Reshaping a minibinder against a CYTH domain-containing protein

The starting design is an 83-residue minibinder that lays its third strand alongside a strand of its target, a CYTH domain-containing protein. All structures and binding outcomes described here are computed predictions, not measurements.

Target sequence: MKFVEADWDSELHGFRLDAGAYLAELPRLRPQLPPGARSFASDPEHYDIGGATRCVKDLELAGVHLAVDKSGGLVLEFAPNKWKHGSGLRITYSGVRHFSIEYEHSIDWMGVDTVLLDEILPAEDGGCLHEIVLTDASITVRCQDLEAVWGDTG

Starting design: MKEKKRKATIYLVHFDEDGNEIGKEEVPPSLTEKAIRSLYYIFNKNFKKLSSDLLEIKKVFKKILKKYKKAKRVKIEIEFTDD

Co-folded model of the target and the binder:
């Protein structure tokens, strides 16, 4: 990530999570983002890790749907953490050019993983780059736009 | 292959303990659509019983991963291009 910090700190025995630098840049980045990404990144609850119900932290990855046709795109589904979120989150990406997931070297491990933080940056072609860091994995999506909807997953 | 659809290419990228790329293997192109459909079941928390397609893709991935036993992390990378 360029501005968001979501790194393991061995001295703290935990993750250092800080969106402060990203939030400072967001006024400059916002006009460059496509409309859906702009709306999602600009939600005042998005990085309010202290108690907001529409904060991405602590969501659980619940599903990945990827299609090669124009109607499918990519959909990520996140289940709520019952002690925090009022609902889950579904993110639908359009015009996907790149999808990747990086994790520990084992194809047999594809368990549920918990969101730490994410970062949305404008891309040169007018699209965006969305990076999601989880406790044991990271997801990267390069796309034209995205739509994030809070609600029951499924 | 779909004539009006985007083309997808799938790589398994392997990294050592220091984060250096030590190998990059393309999933055979003939298996690309099958592999993409199988990713849904690999990542879905409510995974159902394995299909023959999923088992085939797991064997291909396992064969590739076996070449890089010293890797610590792997990245599944999917790139899309228009025809």
């Amino acid at each position: 990530m360029k501005f968001v910090e979501a790194d393991w700190d061995s001295e703290l025995h935990g993750f250092r999570l800080d969106a402060g630098a990203y939030l400072a840049e967001l006024p400059r980045l916002r006009p460059q983002l496509p409309p859906g990404a702009r709306s999602f990144a600009s939600d005042p609850e998005h990085y309010d890790i202290g108690g907001a119900t529409r904060c991405v932290k602590d969501l659980e990855l619940a599903g990945v749907h990827l299609a090669v046709d124009k109607s499918g795109g990519l959909v990520l589904e996140f289940a709520p953490n019952k002690w925090k979120h009022g609902s889950g989150l579904r993110i639908t990406y359009s015009g996907v050019r790149h999808f990747s997931i990086e994790y520990e070297h084992s194809i047999d491990w594809m368990g549920v993983d918990t969101v730490l933080l994410d970062e949305i940056l404008p891309a040169e072609d007018g699209g965006c780059l969305h990076e999601i860091v989880l406790t044991d994995a990271s997801i990267t999506v390069r796309c034209q736009d995205l739509e994030a909807v809070w609600g029951d997953t499924g | 292959m779909k004539e009006k659809k985007r083309k997808a290419t799938i790589y398994l990228v392997h990294f050592d303990e220091d984060g250096n790329e030590i190998g990059k293997e393309e999933v055979p192109p003939s298996l690309t659509e099958k592999a993409i459909r199988s990713l849904y079941y690999i990542f879905n928390k409510n995974f159902k019983k394995l299909s023959s397609d999923l088992l085939e893709i797991k064997k291909v991935f396992k064969k590739i991963l076996k070449k890089y036993k010293k890797a610590k992390r792997v990245k599944i990378e999917i790139e899309f291009t228009d025809d």

Residues belong to the binder unless marked as the target's. Lys72, Val74, Ile76, Ile78 and Phe80 form a ladder of backbone hydrogen bonds with target His105, Tyr103, Ile101, Phe99 and Arg97, respectively. On the first helix, Ile36, Tyr40 and Phe43 cover the target stretch from Val64 to Val68, while Leu65 on the second helix rests against target His105. Each step is made on the best design so far, called the baseline, and is compared with it.

The K62S/E77R change is predicted to hurt binding severely. Lys62, on the second helix, has no stable contact at the start, whereas Glu77, on the pairing strand, lies against target His98 and Ser100. The variant cannot be placed reliably on the target, so there are no new contacts to inspect. An arginine near target Arg97 might be repelled, but neither substitution is tested alone.

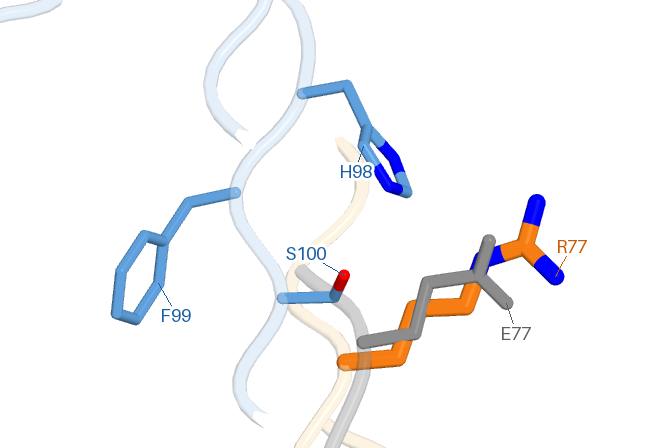
E77R beside target His98, Phe99 and Ser100, with the old side chain in gray, the new one in orange and target residues in blue. Throughout, dashed lines are the polar contacts of just the one model drawn; the text goes by what most predictions agree on, which may be fewer bonds.

E3N/R6L/E33D/D83Q gives a predicted improvement. In a loop, Arg6 bonds to the backbone of target Val96; Leu6 instead makes a backbone hydrogen bond with target Lys70. On the first helix, Asp33 forms a salt bridge with that lysine, where Glu33 only grazed target Val68, and Ile36 also packs against the lysine. Positions 3 and 83 stay out of steady contact. Engaging target Lys70 plausibly explains the gain, and all four substitutions enter the baseline.

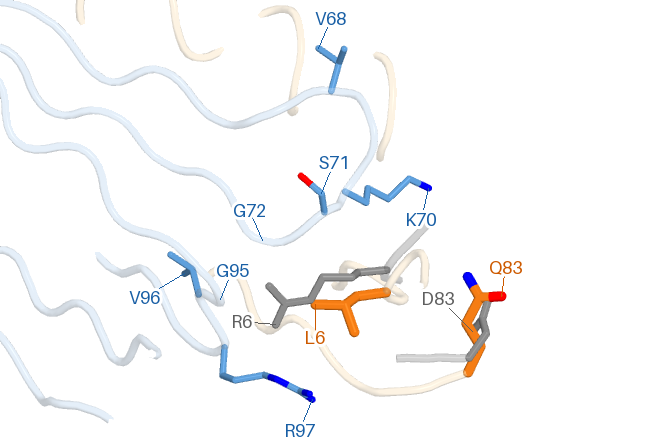
R6L and D83Q, shown with target residues including Lys70, Val96 and Arg97.

For Y40N/E79Y, the computed verdict is a gain. Tyr40 leans on target His65, whereas the smaller Asn40 packs against target Leu66 and hydrogen bonds to its backbone, a role well suited to an amide. On the pairing strand, Tyr79 lies against target His98, which Glu79 hardly reached. Elsewhere His14 gains a hydrogen bond to target His105, while Glu77 loses its packing. Either substitution could be responsible, and both are carried forward.

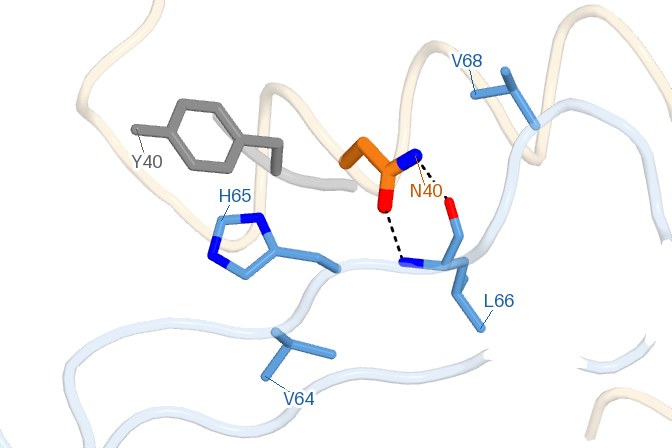
Y40N beside target Val64, His65, Leu66 and Val68.

The L65V/T81I change is predicted to weaken binding. Leu65 spans target His105, Ser106 and Ile107, and the shorter valine misses the serine. On the pairing strand, Ile81 loses the marginal contact that threonine had with target Arg97. Hydrogen bonds from His14 and Asn44 also disappear. Reduced reach at position 65 is a reasonable suspect, although this pair does not isolate it.

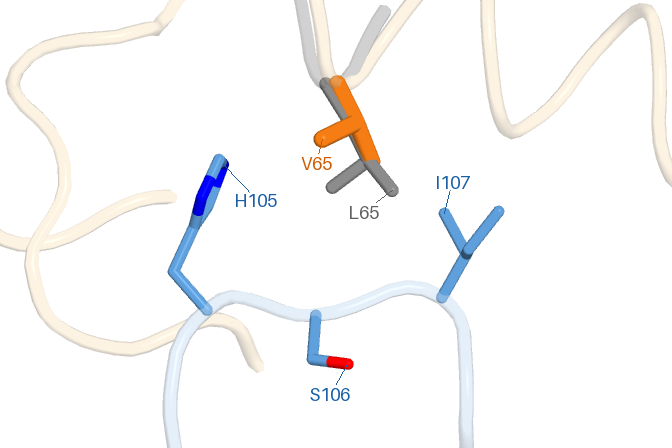
L65V beside target His105, Ser106 and Ile107.

F61H is a probable impairment in the model. Phe61, on the second helix, packs against target Trp109; histidine gives up that contact and only brushes target Tyr103. The smaller, more polar ring is presumably a poorer partner for tryptophan. New contacts from Lys5 and Ile36 appear not to compensate, and phenylalanine stays.

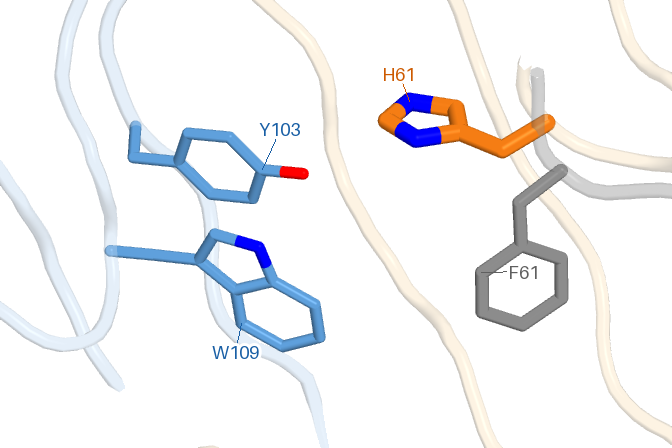
F61H with target Tyr103 and Trp109.

For F80Y, the predicted verdict is neutral. Tyrosine preserves the packing against target Val96 and Arg97 and the strand pairing, with one more backbone hydrogen bond to that arginine. The shared aromatic ring seems to do what is needed, and Phe80 is retained. The bond from His14 to target His105 vanishes here too, so its loss need not signal a poorer design.

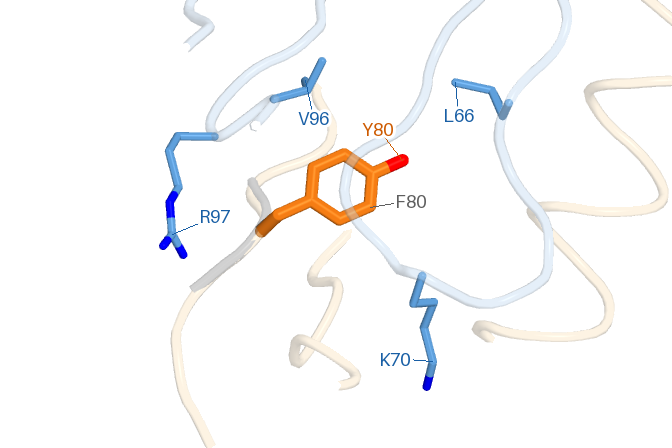
F80Y among target Leu66, Lys70, Val96 and Arg97.

The F15E/D33E/F43L/Y68F change is expected to hurt binding greatly. On the first strand, Phe15 packs against target Glu102, and Glu15 puts a like charge beside it. Glu33 loses the salt bridge to target Lys70 despite keeping its charge. Leu43 holds target Val64 and Ile101 but not Leu66 or Phe99, and Phe68 loses a faint loop contact with target His105. Repulsion and the broken salt bridge are plausible causes, but the loss cannot be divided among four simultaneous substitutions.

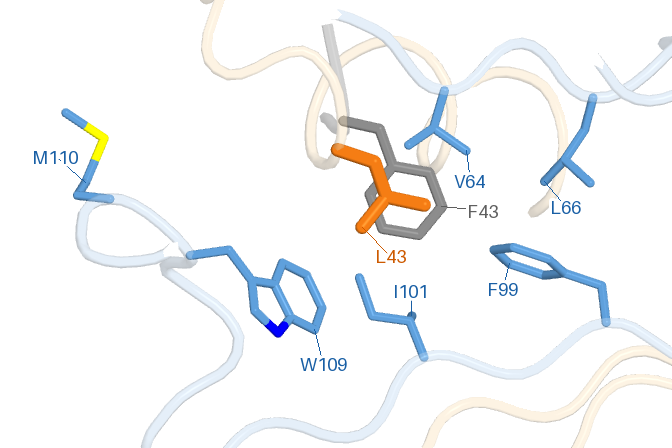
F43L with target residues including Val64, Leu66, Phe99 and Ile101.

M1H/L65I is predicted to be a wash. Met1 only skims target Ser71 and Gln144, so little is given up when His1 makes no lasting contact. Ile65 keeps target His105 and Ile107 while losing Ser106, which suggests that the serine contact is dispensable when the side chain retains the bulk of leucine. The baseline is unchanged.

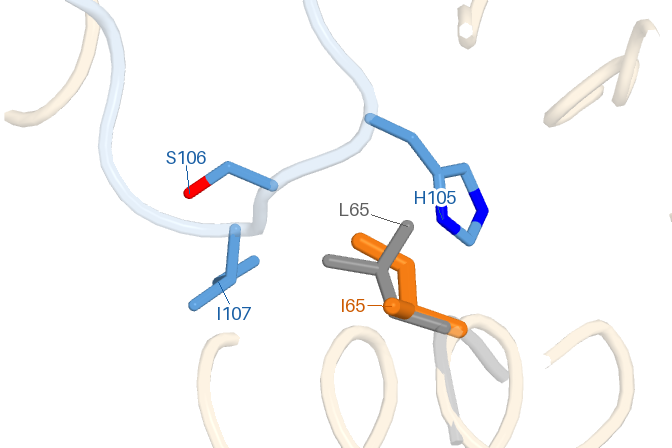
L65I beside target His105, Ser106 and Ile107.

For Y79M, the computed verdict is no real change. Methionine packs against target His98 as tyrosine does, so an aromatic ring appears unnecessary here. Glu77 picks up a hydrogen bond to the same histidine, while Arg73 loses one to the backbone of target Asp136. Tyr79 remains.

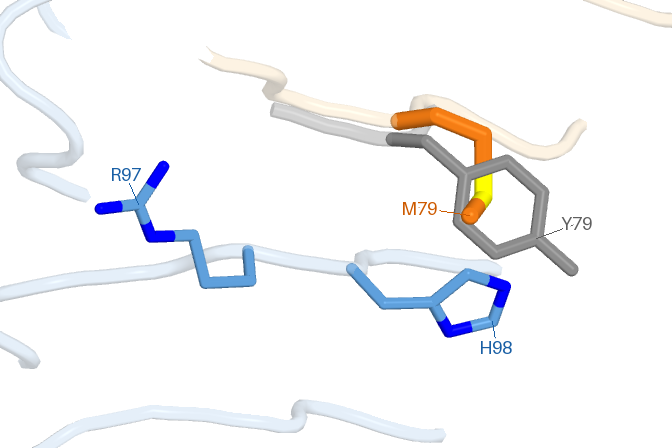
Y79M next to target Arg97 and His98.

The D33I/K75P change is predicted to hurt binding. Ile33 still touches target Lys70 but cannot form a salt bridge. Lys75 lies across target Ser100 and Glu102, and proline keeps only the latter. Proline also lacks a backbone amide hydrogen and generally fits poorly within a strand. Either the lost charge pair or a strained strand could account for the result.

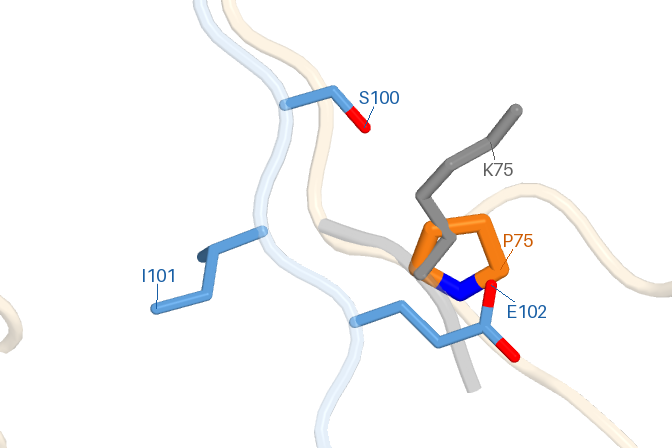
K75P opposite target Ser100, Ile101 and Glu102.

L65F is a probable wash in the model. Phenylalanine covers target His105, Ser106 and Ile107, just as leucine does. This target loop apparently accommodates a larger hydrophobic group without rewarding it, and Leu65 is kept.

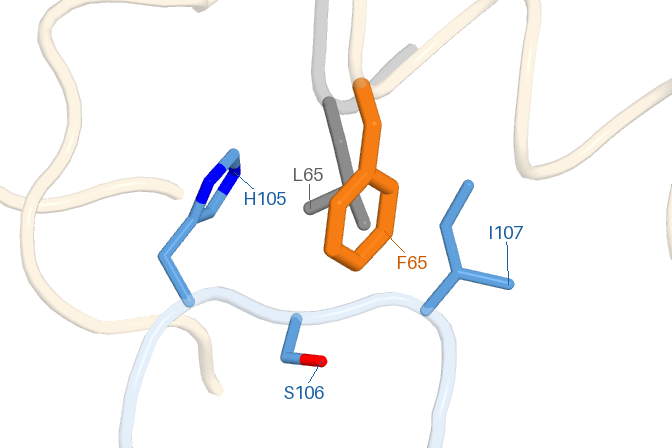
L65F against target His105, Ser106 and Ile107.

For A8M/N40F, the predicted verdict is a loss. Met8, on the first strand, packs against target Lys70, which alanine scarcely reached, while Ile36 loses its contact with that lysine. Phe40 returns to target His65, as the original tyrosine did, and gives up the hydrogen bond to the backbone of target Leu66. This fits a preference for a small polar side chain at position 40, though Met8 may share the blame.

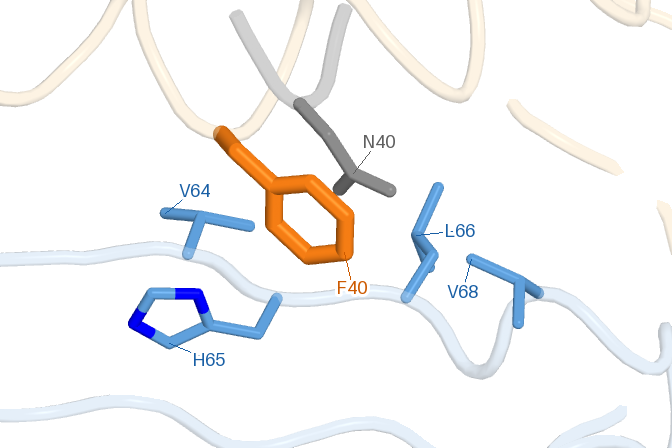
N40F beside target Val64, His65, Leu66 and Val68.

The F43L change, made alone, is predicted to help binding. Leucine stays on the hydrophobic patch of target Val64, Phe99 and Ile101, and Leu39 takes over the contact with target Leu66. Lys45 now reaches target Val112, and Phe61 reaches target Ile107. The smaller side chain may let the first helix settle more comfortably. Leu43 joins the baseline, a reminder that a useful substitution can be hidden in an unfavorable group such as F15E/D33E/F43L/Y68F.

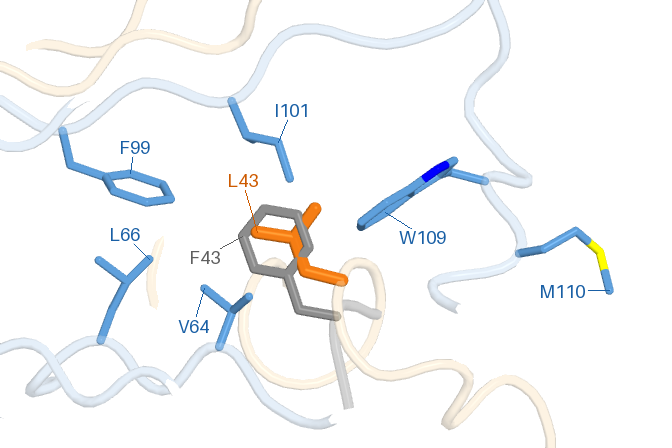
F43L among target Val64, Leu66, Phe99, Ile101, Trp109 and Met110.

I36L is expected to make little difference to binding. Both isomers pack against target Lys70 from the first helix, so the position of the branch seems unimportant. Phe80 gains a contact with that lysine, and Lys45 loses target Val112. Ile36 stays.

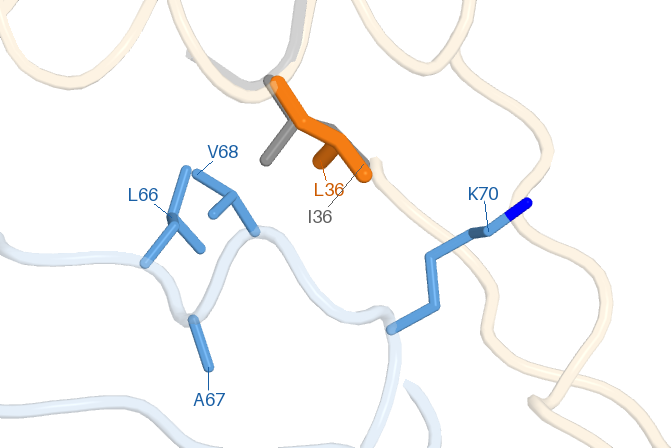
I36L near target Leu66, Ala67, Val68 and Lys70.

For S38A/L39I, the modelled verdict is neutral. Both positions lie on the first helix, where neither serine nor alanine at 38 holds a target contact. Ile39 only grazes target Leu66, but Ile36 gains target Val68 and Ile76 gains target Ile101. These may offset the contacts lost with target His105 and Ile107. Neither substitution is adopted.

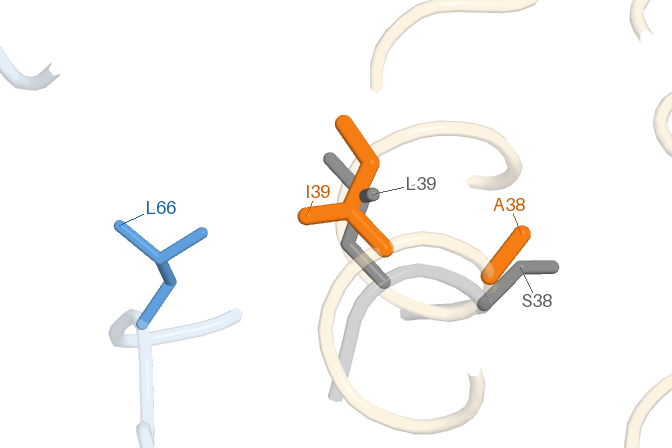
L39I and S38A with target Leu66.

The E77Q change is predicted to be neutral for binding. In this baseline Glu77 makes only glancing contact with target His98, Phe99 and Ser100, and glutamine does the same. The negative charge thus seems dispensable here, although that does not show that the long, positive arginine tried earlier would be tolerated. Glu77 is retained.

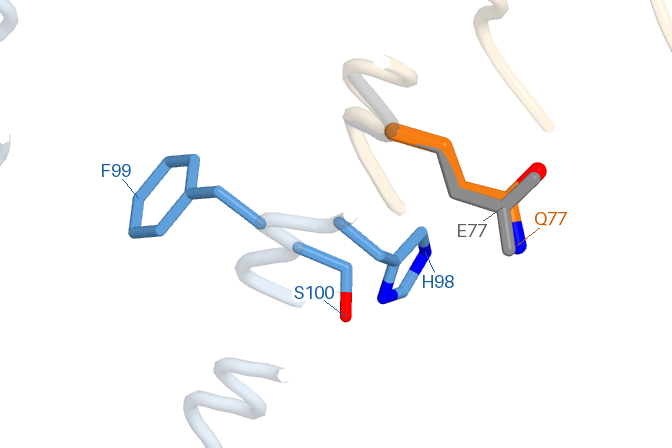
E77Q opposite target His98, Phe99 and Ser100.

P29L/L39I gives a predicted impairment. Position 29, on the first helix, has no steady target contact with either side chain, and Ile39 still packs against target Leu66. Lys45 loses target Val112, but that also happened without penalty in I36L. The contacts do not explain this result.

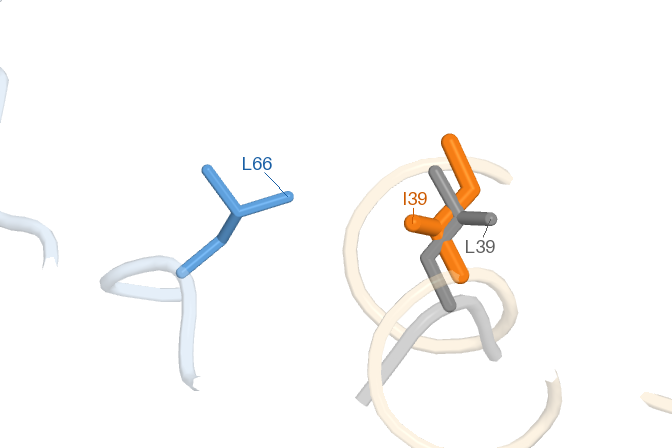
L39I beside target Leu66.

For L65V alone, the computed verdict is a loss. Valine keeps target Ile107 but lets go of His105 and Ser106, and contacts made by His14, Phe15 and Lys62 also disappear. Since isoleucine and phenylalanine were tolerated on the previous baseline, and isoleucine branches at the same carbon as valine, insufficient size is a likelier cause than branching.

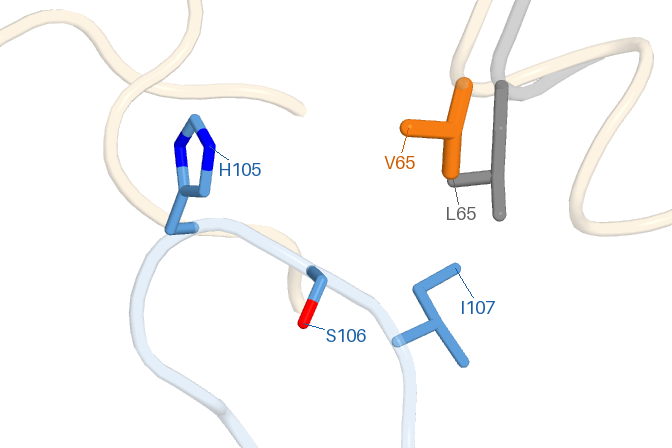
L65V with target His105, Ser106 and Ile107.

The I42Y/F47L/R73E/I78L change is predicted to weaken binding. On the pairing strand, Arg73 forms a salt bridge with target Glu102 and hydrogen bonds to the backbones of target Glu102 and Asp136. Glu73 loses these and sets one acid near another. On the first helix, Tyr42 trades target Ile107 for Trp109; the loop residue Leu47 loses a faint contact with that tryptophan; and Leu78 preserves the contacts of isoleucine. The charge reversal is the most plausible cause, though it is not isolated, and the baseline stands.

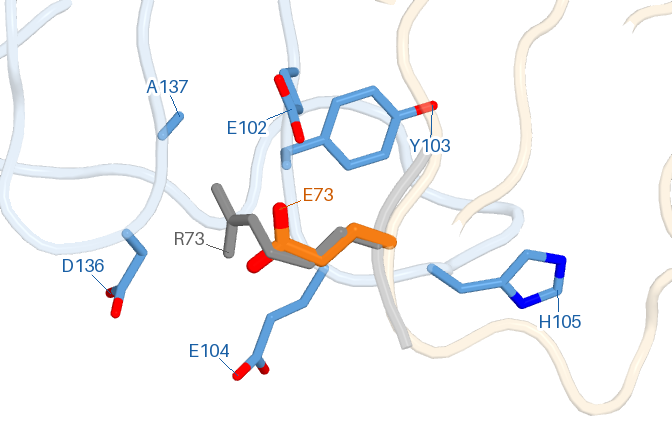
R73E with target residues including Glu102, Tyr103 and Asp136.

The best design overall is the baseline established by F43L, carrying E3N/R6L/E33D/Y40N/F43L/E79Y/D83Q. It is predicted to bind far better than the starting design, and its interface is modelled with confidence.

Final design: MKNKKLKATIYLVHFDEDGNEIGKEEVPPSLTDKAIRSLNYILNKNFKKLSSDLLEIKKVFKKILKKYKKAKRVKIEIYFTDQ

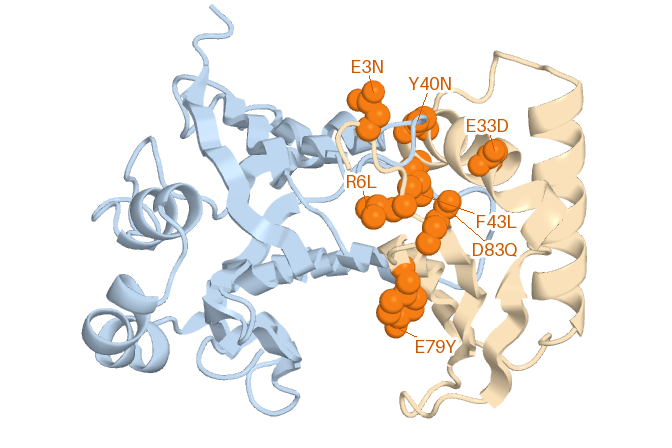
The whole final complex, with the target in pale blue, the binder in pale orange and side chains that differ from the start as orange spheres.

The predictions favor a binder whose strand, from Lys72 to Phe80, pairs with the target from His105 to Arg97. Hydrophobic side chains at 74, 76, 78 and 80 cover target Tyr103, Phe99, Leu66 and Val96, and either tyrosine or methionine at 79 serves against target His98. From the helices, the preferred residues are leucine at 43 for the patch of target Val64, Phe99 and Ile101, phenylalanine over histidine at 61, and a hydrophobic residue at least as large as leucine at 65.

The polar preferences are less certain because they come from grouped substitutions. The favored designs surround target Lys70 with Asp33, Ile36 and the backbone of Leu6, offer Asn40 to the backbone of target Leu66, and meet target Glu102 with Arg73 and Phe15. The predictions argue against valine at 65 and, more tentatively, against acids at 15 or 73, an aromatic ring at 40, proline at 75, arginine at 77, and replacements at 33 that break the salt bridge.